Scientist: The target is an Immunity protein 30 domain-containing protein from Burkholderiales: MTKTVEDALRGLDDTIARQGLRAVRDVETSISEVMQFADAKCVVPLLLHLDDAAPYDETMFSLIHAAESFDDATYVRSLLDVLPKLVQVAPKWASIALMRVLNNASSKAALVQALSTASPDAKHAVTWLCEKINERSASFIEKTLAVSLAAKS

The starting antibody Fv, numbered sequentially along each chain, is: VH: QVQLVQSGAEVKKPGSSVKVSCKASGYTFTNYLISWVRQAPGQGLEYLGYIDPDSGSTNYNDKFKGRVTITADKSTSTAYMELSSLRSEDTAVYYCARLPDDYDYEFQPVWGQGTMVTVSS VL: DVVMTQSPLSLPVTLGQPASISCRSSQSLEAEFLGANLYWFQQRPGQSPRRLIYKASTRDSGVPDRFSGSGSGTDFTLKISRVEAEDVGVYYCMQGKYLPETFGQGTKLEIK

Folding the sequences together gives this model.
Amino acid sequence: MTKTVEDALRGLDDTIARQGLRAVRDVETSISEVMQFADAKCVVPLLLHLDDAAPYDETMFSLIHAAESFDDATYVRSLLDVLPKLVQVAPKWASIALMRVLNNASSKAALVQALSTASPDAKHAVTWLCEKINERSASFIEKTLAVSLAAKS
Amino acid sequence: QVQLVQSGAEVKKPGSSVKVSCKASGYTFTNYLISWVRQAPGQGLEYLGYIDPDSGSTNYNDKFKGRVTITADKSTSTAYMELSSLRSEDTAVYYCARLPDDYDYEFQPVWGQGTMVTVSS
Amino acid sequence: DVVMTQSPLSLPVTLGQPASISCRSSQSLEAEFLGANLYWFQQRPGQSPRRLIYKASTRDSGVPDRFSGSGSGTDFTLKISRVEAEDVGVYYCMQGKYLPETFGQGTKLEIK
């Protein structure tokens, strides 16, 4: 039976539901099957598996690395689409995903651009996350500045 | 093979200035802050400041704010720390370091090899 | 500035015995969901510092499991379950929550 990206995404959902995020190798195999299709429609579903209660950071970073493998504009647009939900269900990993964008000049510039047309909910999520990042690490205050300004305009 | 390579040891007289270079390789220079830390003989680590090589923005420890200047040259991937009005208590090993945030778990901090600055009258 | 206070400053230890180093900050280093912004560094004689622990308790890659970090708020501890000869050096805590980032005074670990 020939798989589609939708079939591979269901396979990932099933792996996590049956074996949990503790099954690192099986989850990473399922992510690899999704990534064979090189279809950016997977970015939002991949990010929605982020879970602050995950026992191992490795699987969370596998999800993020897979999502980040697309070009910056594609990734940051999908990230903005998912952030309103992510801040409610996985604020730790939402913060980390945003911090990784802030630490890369190319992806940060793409995020600033994308914010000009982002939904109000996405702008609010970004503003809230920037505040939380700055509260934890004062060295990020300058990194968040352009992004926070873009989210408020 | 991420590296930070610093300029060589210096012997200076009191009242003069020193400028230490720190050349980065193996990564995108503008993505990470460069921090400067010193260590006097037999003493602990002391933070001087940092630079964001992308924007040129700096932050200095207030103890050194009137005497320290940190700059970066994007074209050579090199950061610089200059300390003026040198005193004997400025004798130390000066380090540059790339200290990324702790949520880039594949990515370890990188320290330069250190530059000994001796201030003697 | 946030003052980081280490204890003890000198720590002679017999090989194979445990070692414990305390670090106290003048302000809380806690953060909502992201974890405490507290690091432990090791500096072996003649070498640059090496990060051992971040987020107060997370070991860096390649750091042996005999090293562990714990603590919260203002009080943090680095433990070595069984000291080996290669563990000789100076250990520093560092906070990254507030600027300037600040270090403890260092704890010199020696084999007696």
């Amino acid at each position: 039976m020939t798989k589609t990206v939708e079939d591979a995404l269901r396979g990932l959902d099933d792996t996590i539901a049956r074996q949990g995020l503790r099954a690192v190798r099986d989850v990473e195999t399922s992510i690899s099957e999704v990534m064979q299709f090189a279809d950016a429609k997977c970015v939002v579903p991949l990010l929605l598996h982020l879970d602050d209660a995950a026992p191992y950071d490795e699987t969370m970073f596998s999800l993020i690395h897979a999502a980040e493998s697309f070009d910056d504009a594609t990734y940051v647009r999908s990230l903005l689409d998912v952030l309103p939900k992510l801040v409610q269900v996985a604020p730790k990993w939402a913060s980390i995903a945003l911090m990784r964008v802030l630490n890369n000049a190319s992806s940060k510039a793409a995020l600033v651009q994308a914010l000009s047309t982002a939904s109000p909910d996405a702008k609010h999520a970004v503003t809230w996350l920037c505040e939380k990042i700055n509260e934890r690490s004062a060295s990020f205050i300058e990194k968040t500045l352009a992004v926070s300004l873009a989210a408020k305009s | 093979q991420v590296q930070l390579v610093q300029s060589g040891a210096e012997v200076k007289k009191p009242g003069s200035s020193v400028k230490v270079s720190c050349k980065a390789s193996g990564y995108t220079f503008t993505n990470y802050l460069i921090s400067w830390v010193r260590q006097a003989p037999g003493q602990g680590l002391e933070y001087l400041g940092y630079i964001d090589p992308d924007s040129g923005s700096t932050n200095y420890n207030d103890k050194f704010k009137g005497r320290v200047t940190i700059t970066a040259d994007k074209s050579t991937s090199t950061a610089y720390m200059e300390l003026s009005s040198l005193r004997s208590e400025d004798t130390a090993v000066y380090y540059c370091a790339r200290l990324p945030d702790d949520y880039d778990y594949e990515f370890q901090p990188v320290w330069g090899q250190g530059t000994m600055v001796t201030v003697s009258s | 500035d946030v003052v980081m206070t280490q204890s003890p400053l000198s720590l002679p230890v017999t090989l194979g015995q445990p070692a414990s180093i305390s670090c106290r900050s003048s302000q809380s280093l806690e953060a909502e969901f992201l974890g405490a912004n507290l690091y432990w560094f090791q500096q072996r004689p003649g070498q640059s510092p090496r990060r051992l622990i971040y987020k107060a308790s997370t070991r860096d890659s390649g750091v042996p499991d005999r090293f562990s970090g714990s603590g919260s708020g203002t009080d943090f501890t680095l433990k070595i379950s069984r000291v080996e000869a290669e563990d000789v050096g100076v250990y520093y805590c560092m906070q990254g929550k507030y600027l300037p980032e600040t270090f403890g005074q260092g704890t010199k670990l020696e084999i007696k």

Colleague: All structures and shifts in binding here are computed, not measured.

Scientist: Take serine in place of L:Asn37, with H: and L: marking the binder's heavy and light chains and target residues unprefixed. The asparagine hydrogen-bonds to Ser137 and the Arg136 backbone. Will this mutant engage more strongly?

Colleague: No, less strongly, by prediction. Serine holds Arg136 but loses Ser137, which may matter in this setting.

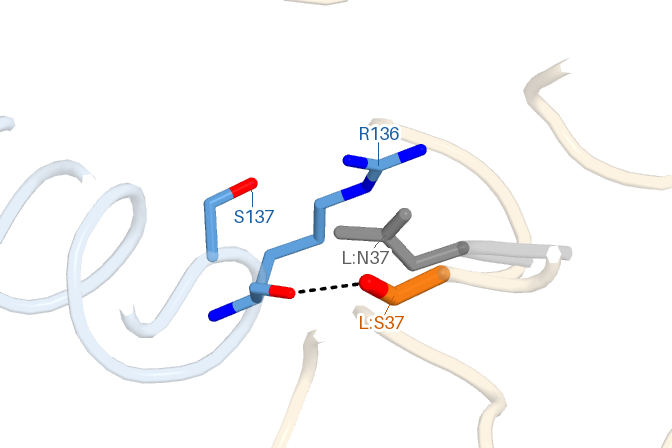
Serine replaces L:Asn37 near Arg136 and Ser137, with the old side chain gray, the new orange and the target blue. Here and below, any dashes link polar atoms that lie close in one sampled model; the description keeps to bonds found in a majority of the models.

Scientist: Estimate the effect of leucine in place of H:Pro100, which has no steady contact, with proline in place of H:Tyr105, which rests against Phe61.

Colleague: Binding likely improves, making this the template, the design we build on. Leucine reaches Ser139 and proline keeps Phe61. Added packing or a reshaped loop could be responsible.

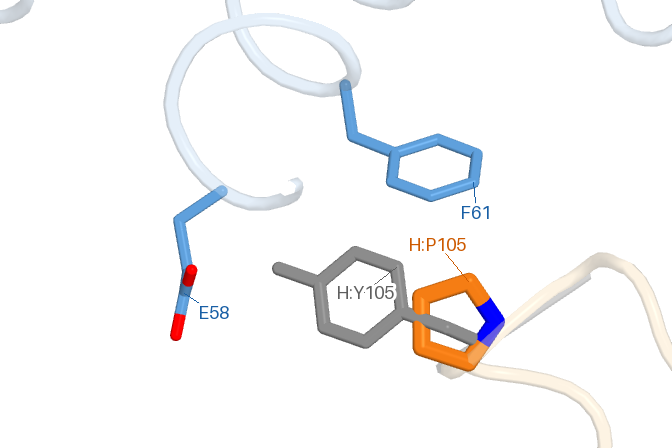
Proline replaces H:Tyr105 near Glu58 and Phe61.

Scientist: On this template, should I prioritize serine in place of L:Asn37, which still bonds to Arg136 and Ser137?

Colleague: No particular reason; predicted binding is about unchanged. Serine touches Arg136 without either hydrogen bond, so those seem dispensable here.

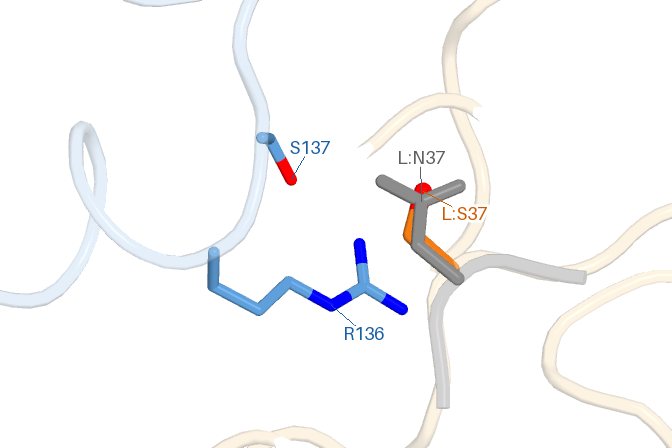
Serine replaces L:Asn37 beside Arg136 and Ser137.

Scientist: H:Tyr50 leans on Ser139. Would serine in its place be worth keeping?

Colleague: Not especially; modelled binding barely moves. Serine makes no lasting contact, suggesting the ring contributes little.

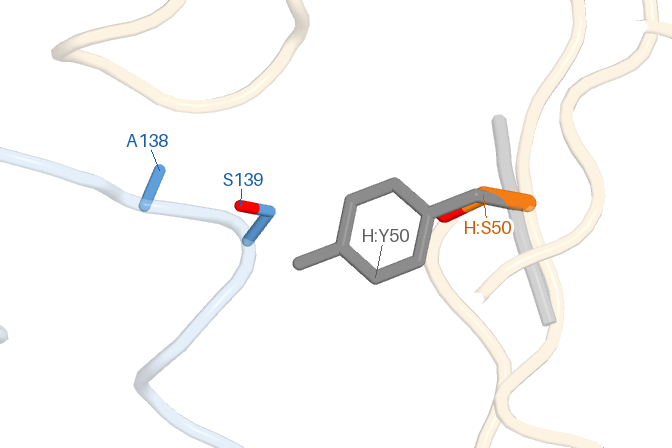
Serine replaces H:Tyr50 near Ala138 and Ser139.

Scientist: Tell me if serine in place of H:Asn31 with tryptophan in place of L:Leu34 compromises binding. The asparagine contacts Asn103, Asn104 and Ala105; the leucine, Ser95 and Arg136.

Colleague: Yes, predicted binding suffers. Serine bonds to Asn103 and Lys143, while tryptophan meets Lys92, Ile96 and Arg136. Neighboring L:Gly35 and L:Ala36 lose their backbone bonds to Arg136, so the bulky ring may displace the loop, though either change could be responsible.

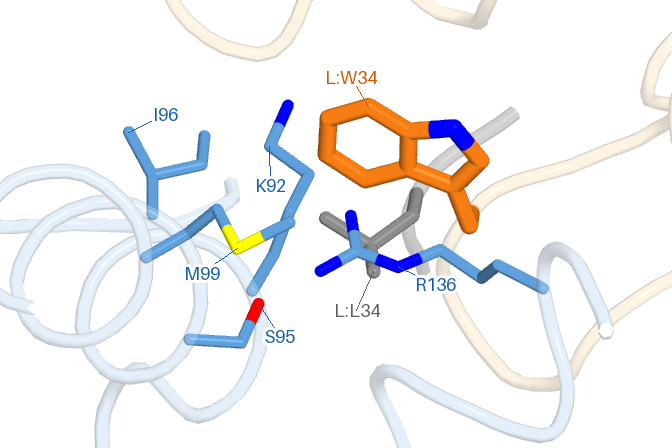
Tryptophan replaces L:Leu34 among Lys92, Ser95, Ile96 and Arg136.

Scientist: H:Leu100 touches Ser139, and H:Asp102 forms a salt bridge with Arg136. Will glutamine and glycine in their respective places strengthen engagement?

Colleague: No, it is expected to weaken. Glutamine keeps Ser139, but glycine only grazes Asn103, and hydrogen bonds to Asn103 and Ser137 vanish elsewhere. Losing the charge pair is a plausible cause.

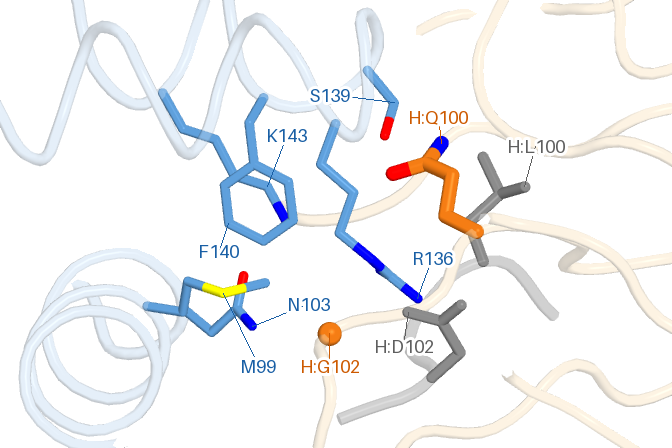
Glutamine and glycine replace H:Leu100 and H:Asp102 near Asn103, Arg136 and Ser139.

Scientist: Does glycine in place of H:Ser57, which lies against Glu142, improve, impair or maintain binding?

Colleague: It likely improves it, and this becomes the template. Glycine hardly reaches Glu142, while H:Tyr103 gains contact with Arg100 and a bond to the Met99 backbone. The benefit may be indirect, through slightly different seating.

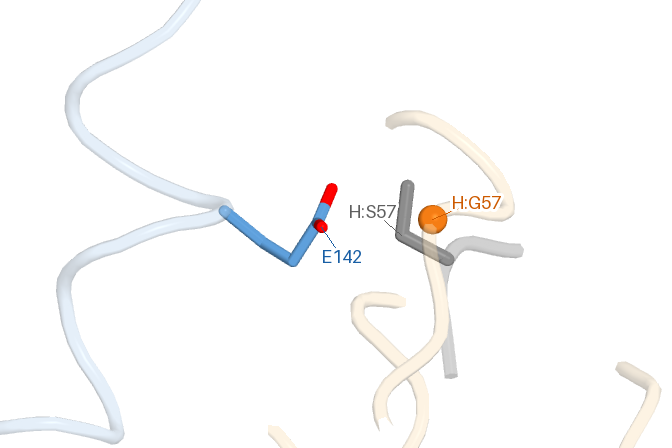
Glycine replaces H:Ser57 near Glu142.

Scientist: Should I now prioritize serine in place of L:Asn37, again bonded to Arg136 and Ser137?

Colleague: There is no particular reason; computed binding holds level. Serine stays against Arg136 without either bond, so their value apparently depends on the surrounding design.

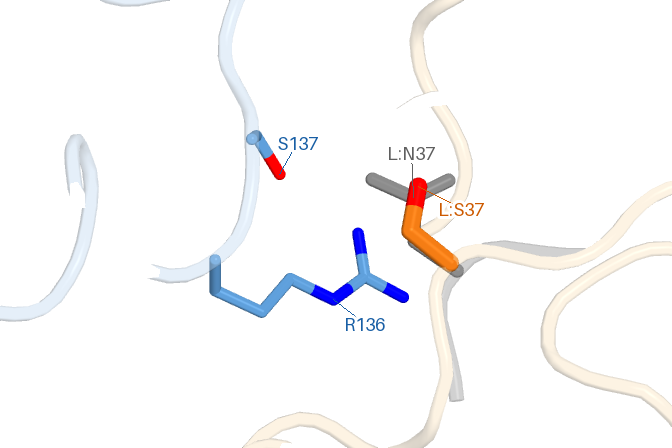
Serine replaces L:Asn37 next to Arg136 and Ser137.

Scientist: Would leucine in place of H:Pro53 and alanine in place of H:Leu100 be worth keeping? The former position has no stable partner; the latter meets Ser139.

Colleague: Not especially; predicted binding barely changes. H:Leu53 finds no partner and alanine only brushes Ser139. A new salt bridge from H:Asp52 to Lys143 may offset the lost packing.

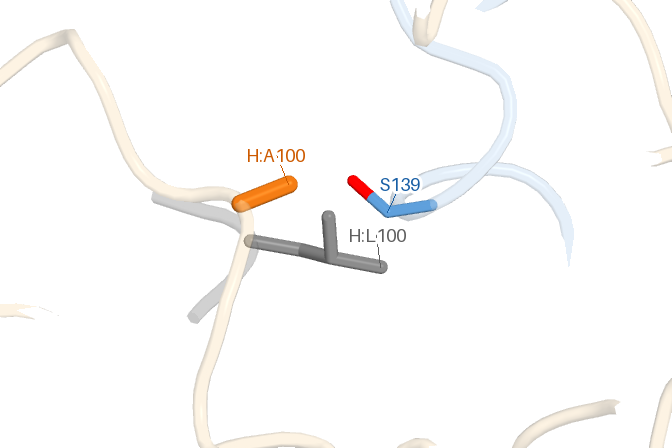
Alanine replaces H:Leu100 near Ser139.

Scientist: Tell me if glutamine in place of both H:Leu33 and H:Glu106 compromises binding. The leucine sits against Ser139 and Lys143; the glutamate skims His65.

Colleague: Yes, in the prediction it does. Both retain their partners, and H:Gln33 adds a bond to the Ser139 backbone, but H:Tyr32 loses Asn103 and H:Tyr103 its Met99 bond. A new hydrogen bond may not repay stripping water from a polar group, though neither change is isolated.

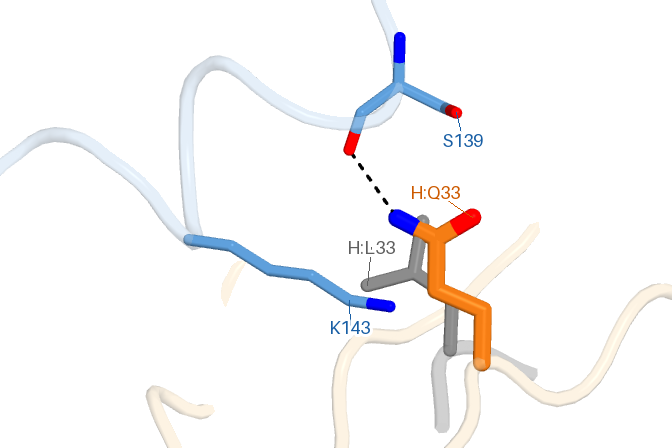
Glutamine replaces H:Leu33 near Ser139 and Lys143.

Scientist: Will aspartate in place of L:Leu34 and asparagine in place of L:Lys97 strengthen engagement? The leucine nestles among Ser95, Ile96, Met99 and Arg136; the lysine pairs backbones with Ala138.

Colleague: No, predicted binding is far weaker. Aspartate forms a salt bridge with Arg136 but abandons the other partners, and asparagine trades Ala138 for the Arg136 backbone. Charge beside a greasy helical patch may be costly, as may the lost backbone pairing.

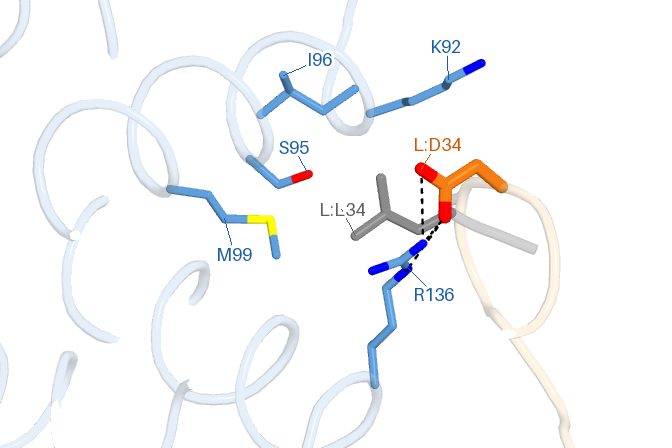
Aspartate replaces L:Leu34 among Ser95, Ile96, Met99 and Arg136.

Scientist: Estimate the effect of glutamine in place of that same L:Leu34, with serine in place of H:Tyr32, which touches Asn103.

Colleague: Binding is likely maintained. Glutamine retains Ile96 and Arg136, while serine just grazes Lys143. A neutral side chain near leucine's size seems acceptable at L:34.

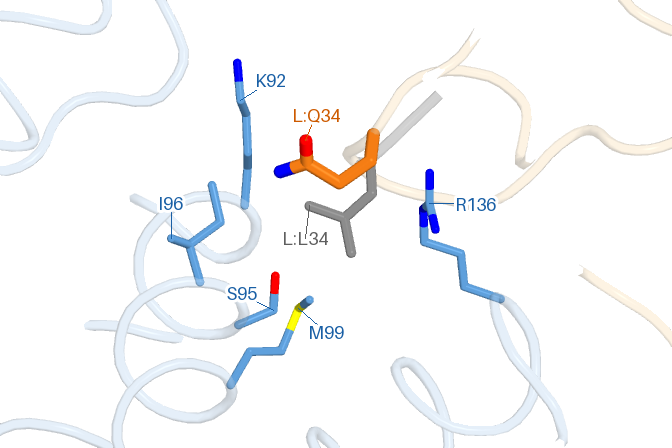
Glutamine replaces L:Leu34 among Ser95, Ile96, Met99 and Arg136.

Scientist: Should I prioritize lysine in place of H:Tyr50, which now bonds to the Ala138 backbone besides touching Ser139?

Colleague: No particular reason; expected binding is similar. Lysine scarcely reaches either, again suggesting those contacts are optional.

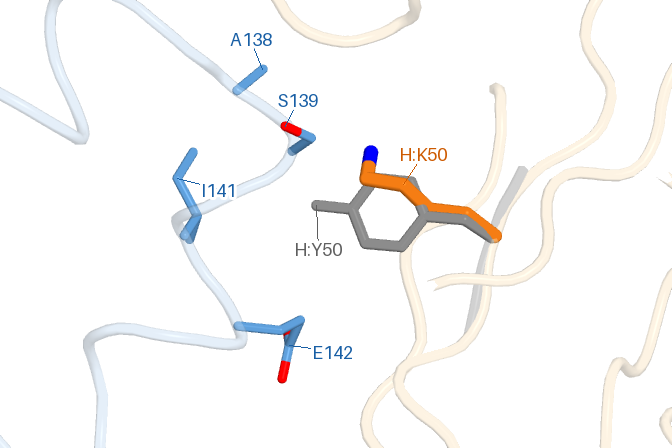
Lysine replaces H:Tyr50 near Ala138 and Ser139.

Scientist: Would arginine in place of H:Asp101 and aspartate in place of L:Gly35 be worth keeping? H:Asp101 bonds to Asn103, and the glycine's backbone to Arg136.

Colleague: Yes, predicted binding improves, and both enter the template. Arginine lies along Asn103 and bonds to its backbone, despite positive Lys143 nearby. Aspartate preserves the Arg136 bond, and H:Tyr103 gains a backbone bond to Arg100. Better packing or added negative charge near Arg136 could explain it.

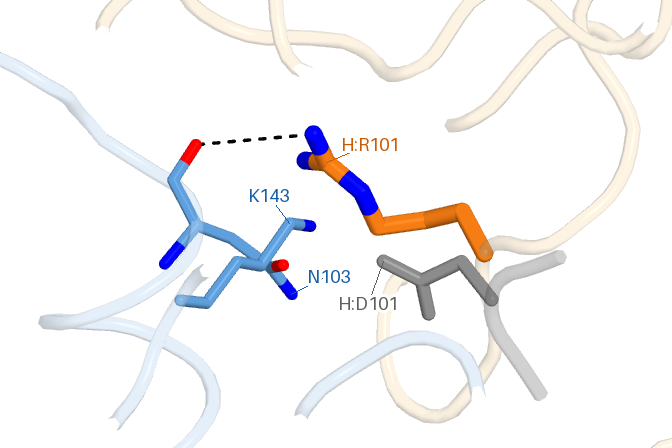
Arginine replaces H:Asp101 near Asn103 and Lys143.

Scientist: Tell me if glutamate in place of L:Ala36 with glutamine in place of L:Asn37 compromises binding. The alanine brushes Arg136; the asparagine bonds to it and Ser137.

Colleague: No, modelled binding is intact, though no better. Glutamate hardly meets Arg136, while glutamine rests against it and keeps the Ser137 bond, apparently enough.

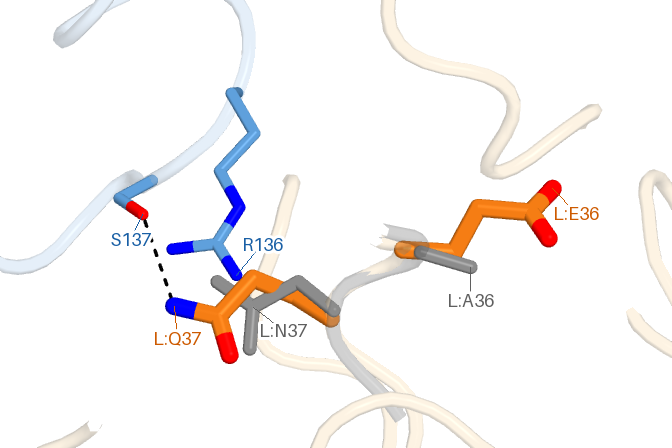
Glutamate and glutamine replace L:Ala36 and L:Asn37 near Arg136 and Ser137.

Scientist: Will valine in place of H:Asp52 and glutamine in place of H:Arg101 strengthen engagement? The aspartate skims Lys108 and Lys143; the arginine holds Asn103.

Colleague: No, it is predicted to be about as strong. Valine contacts Lys143. Glutamine still touches Asn103, shedding both the hydrogen bond and the repulsion from Lys143, which may cancel.

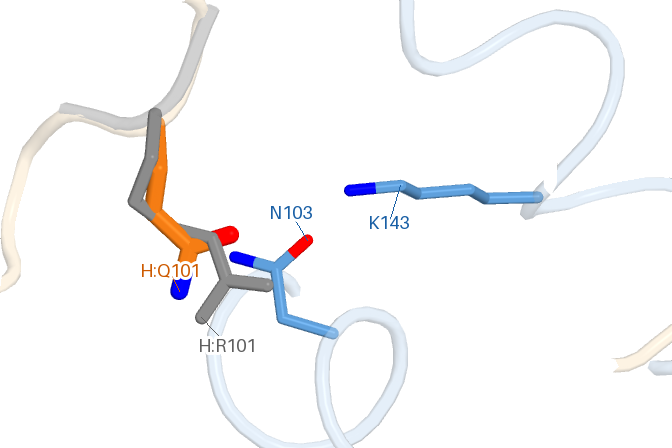
Glutamine replaces H:Arg101 near Asn103 and Lys143.

Scientist: Which design is best overall?

Colleague: The template carrying H:Gly57, H:Leu100, H:Arg101, H:Pro105 and L:Asp35. It has a confidently modelled interface and is predicted to bind far better than the start: VH: QVQLVQSGAEVKKPGSSVKVSCKASGYTFTNYLISWVRQAPGQGLEYLGYIDPDSGGTNYNDKFKGRVTITADKSTSTAYMELSSLRSEDTAVYYCARLLRDYDPEFQPVWGQGTMVTVSS VL: DVVMTQSPLSLPVTLGQPASISCRSSQSLEAEFLDANLYWFQQRPGQSPRRLIYKASTRDSGVPDRFSGSGSGTDFTLKISRVEAEDVGVYYCMQGKYLPETFGQGTKLEIK

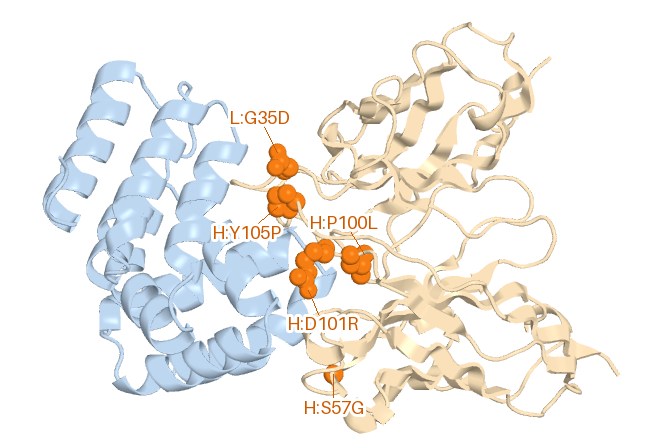
The final complex shows the target pale blue, the binder pale orange and the changed side chains as orange spheres.

Scientist: So what does this target want from a binder?

Colleague: The predictions favor surrounding Arg136 with an acid at H:102 and hydrogen bonds from the first light-chain loop, while pairing backbones with Ala138. They favor a medium-sized, neutral side chain at L:34, beside H:Tyr103 on the Ile96 patch. L:Phe33 against Trp128 and L:Glu32 paired with Lys132 also carry the interface, though no mutant tests them or H:Tyr103.

Glycine is favored at H:57, as are H:Leu100 with H:Pro105 and H:Arg101 with L:Asp35, each supported only as a pair. H:50 is tolerant, as is L:37 in the later templates. Judging from paired changes, the predictions advise against aspartate or tryptophan at L:34, removing the H:102 acid, or making H:Leu33 polar.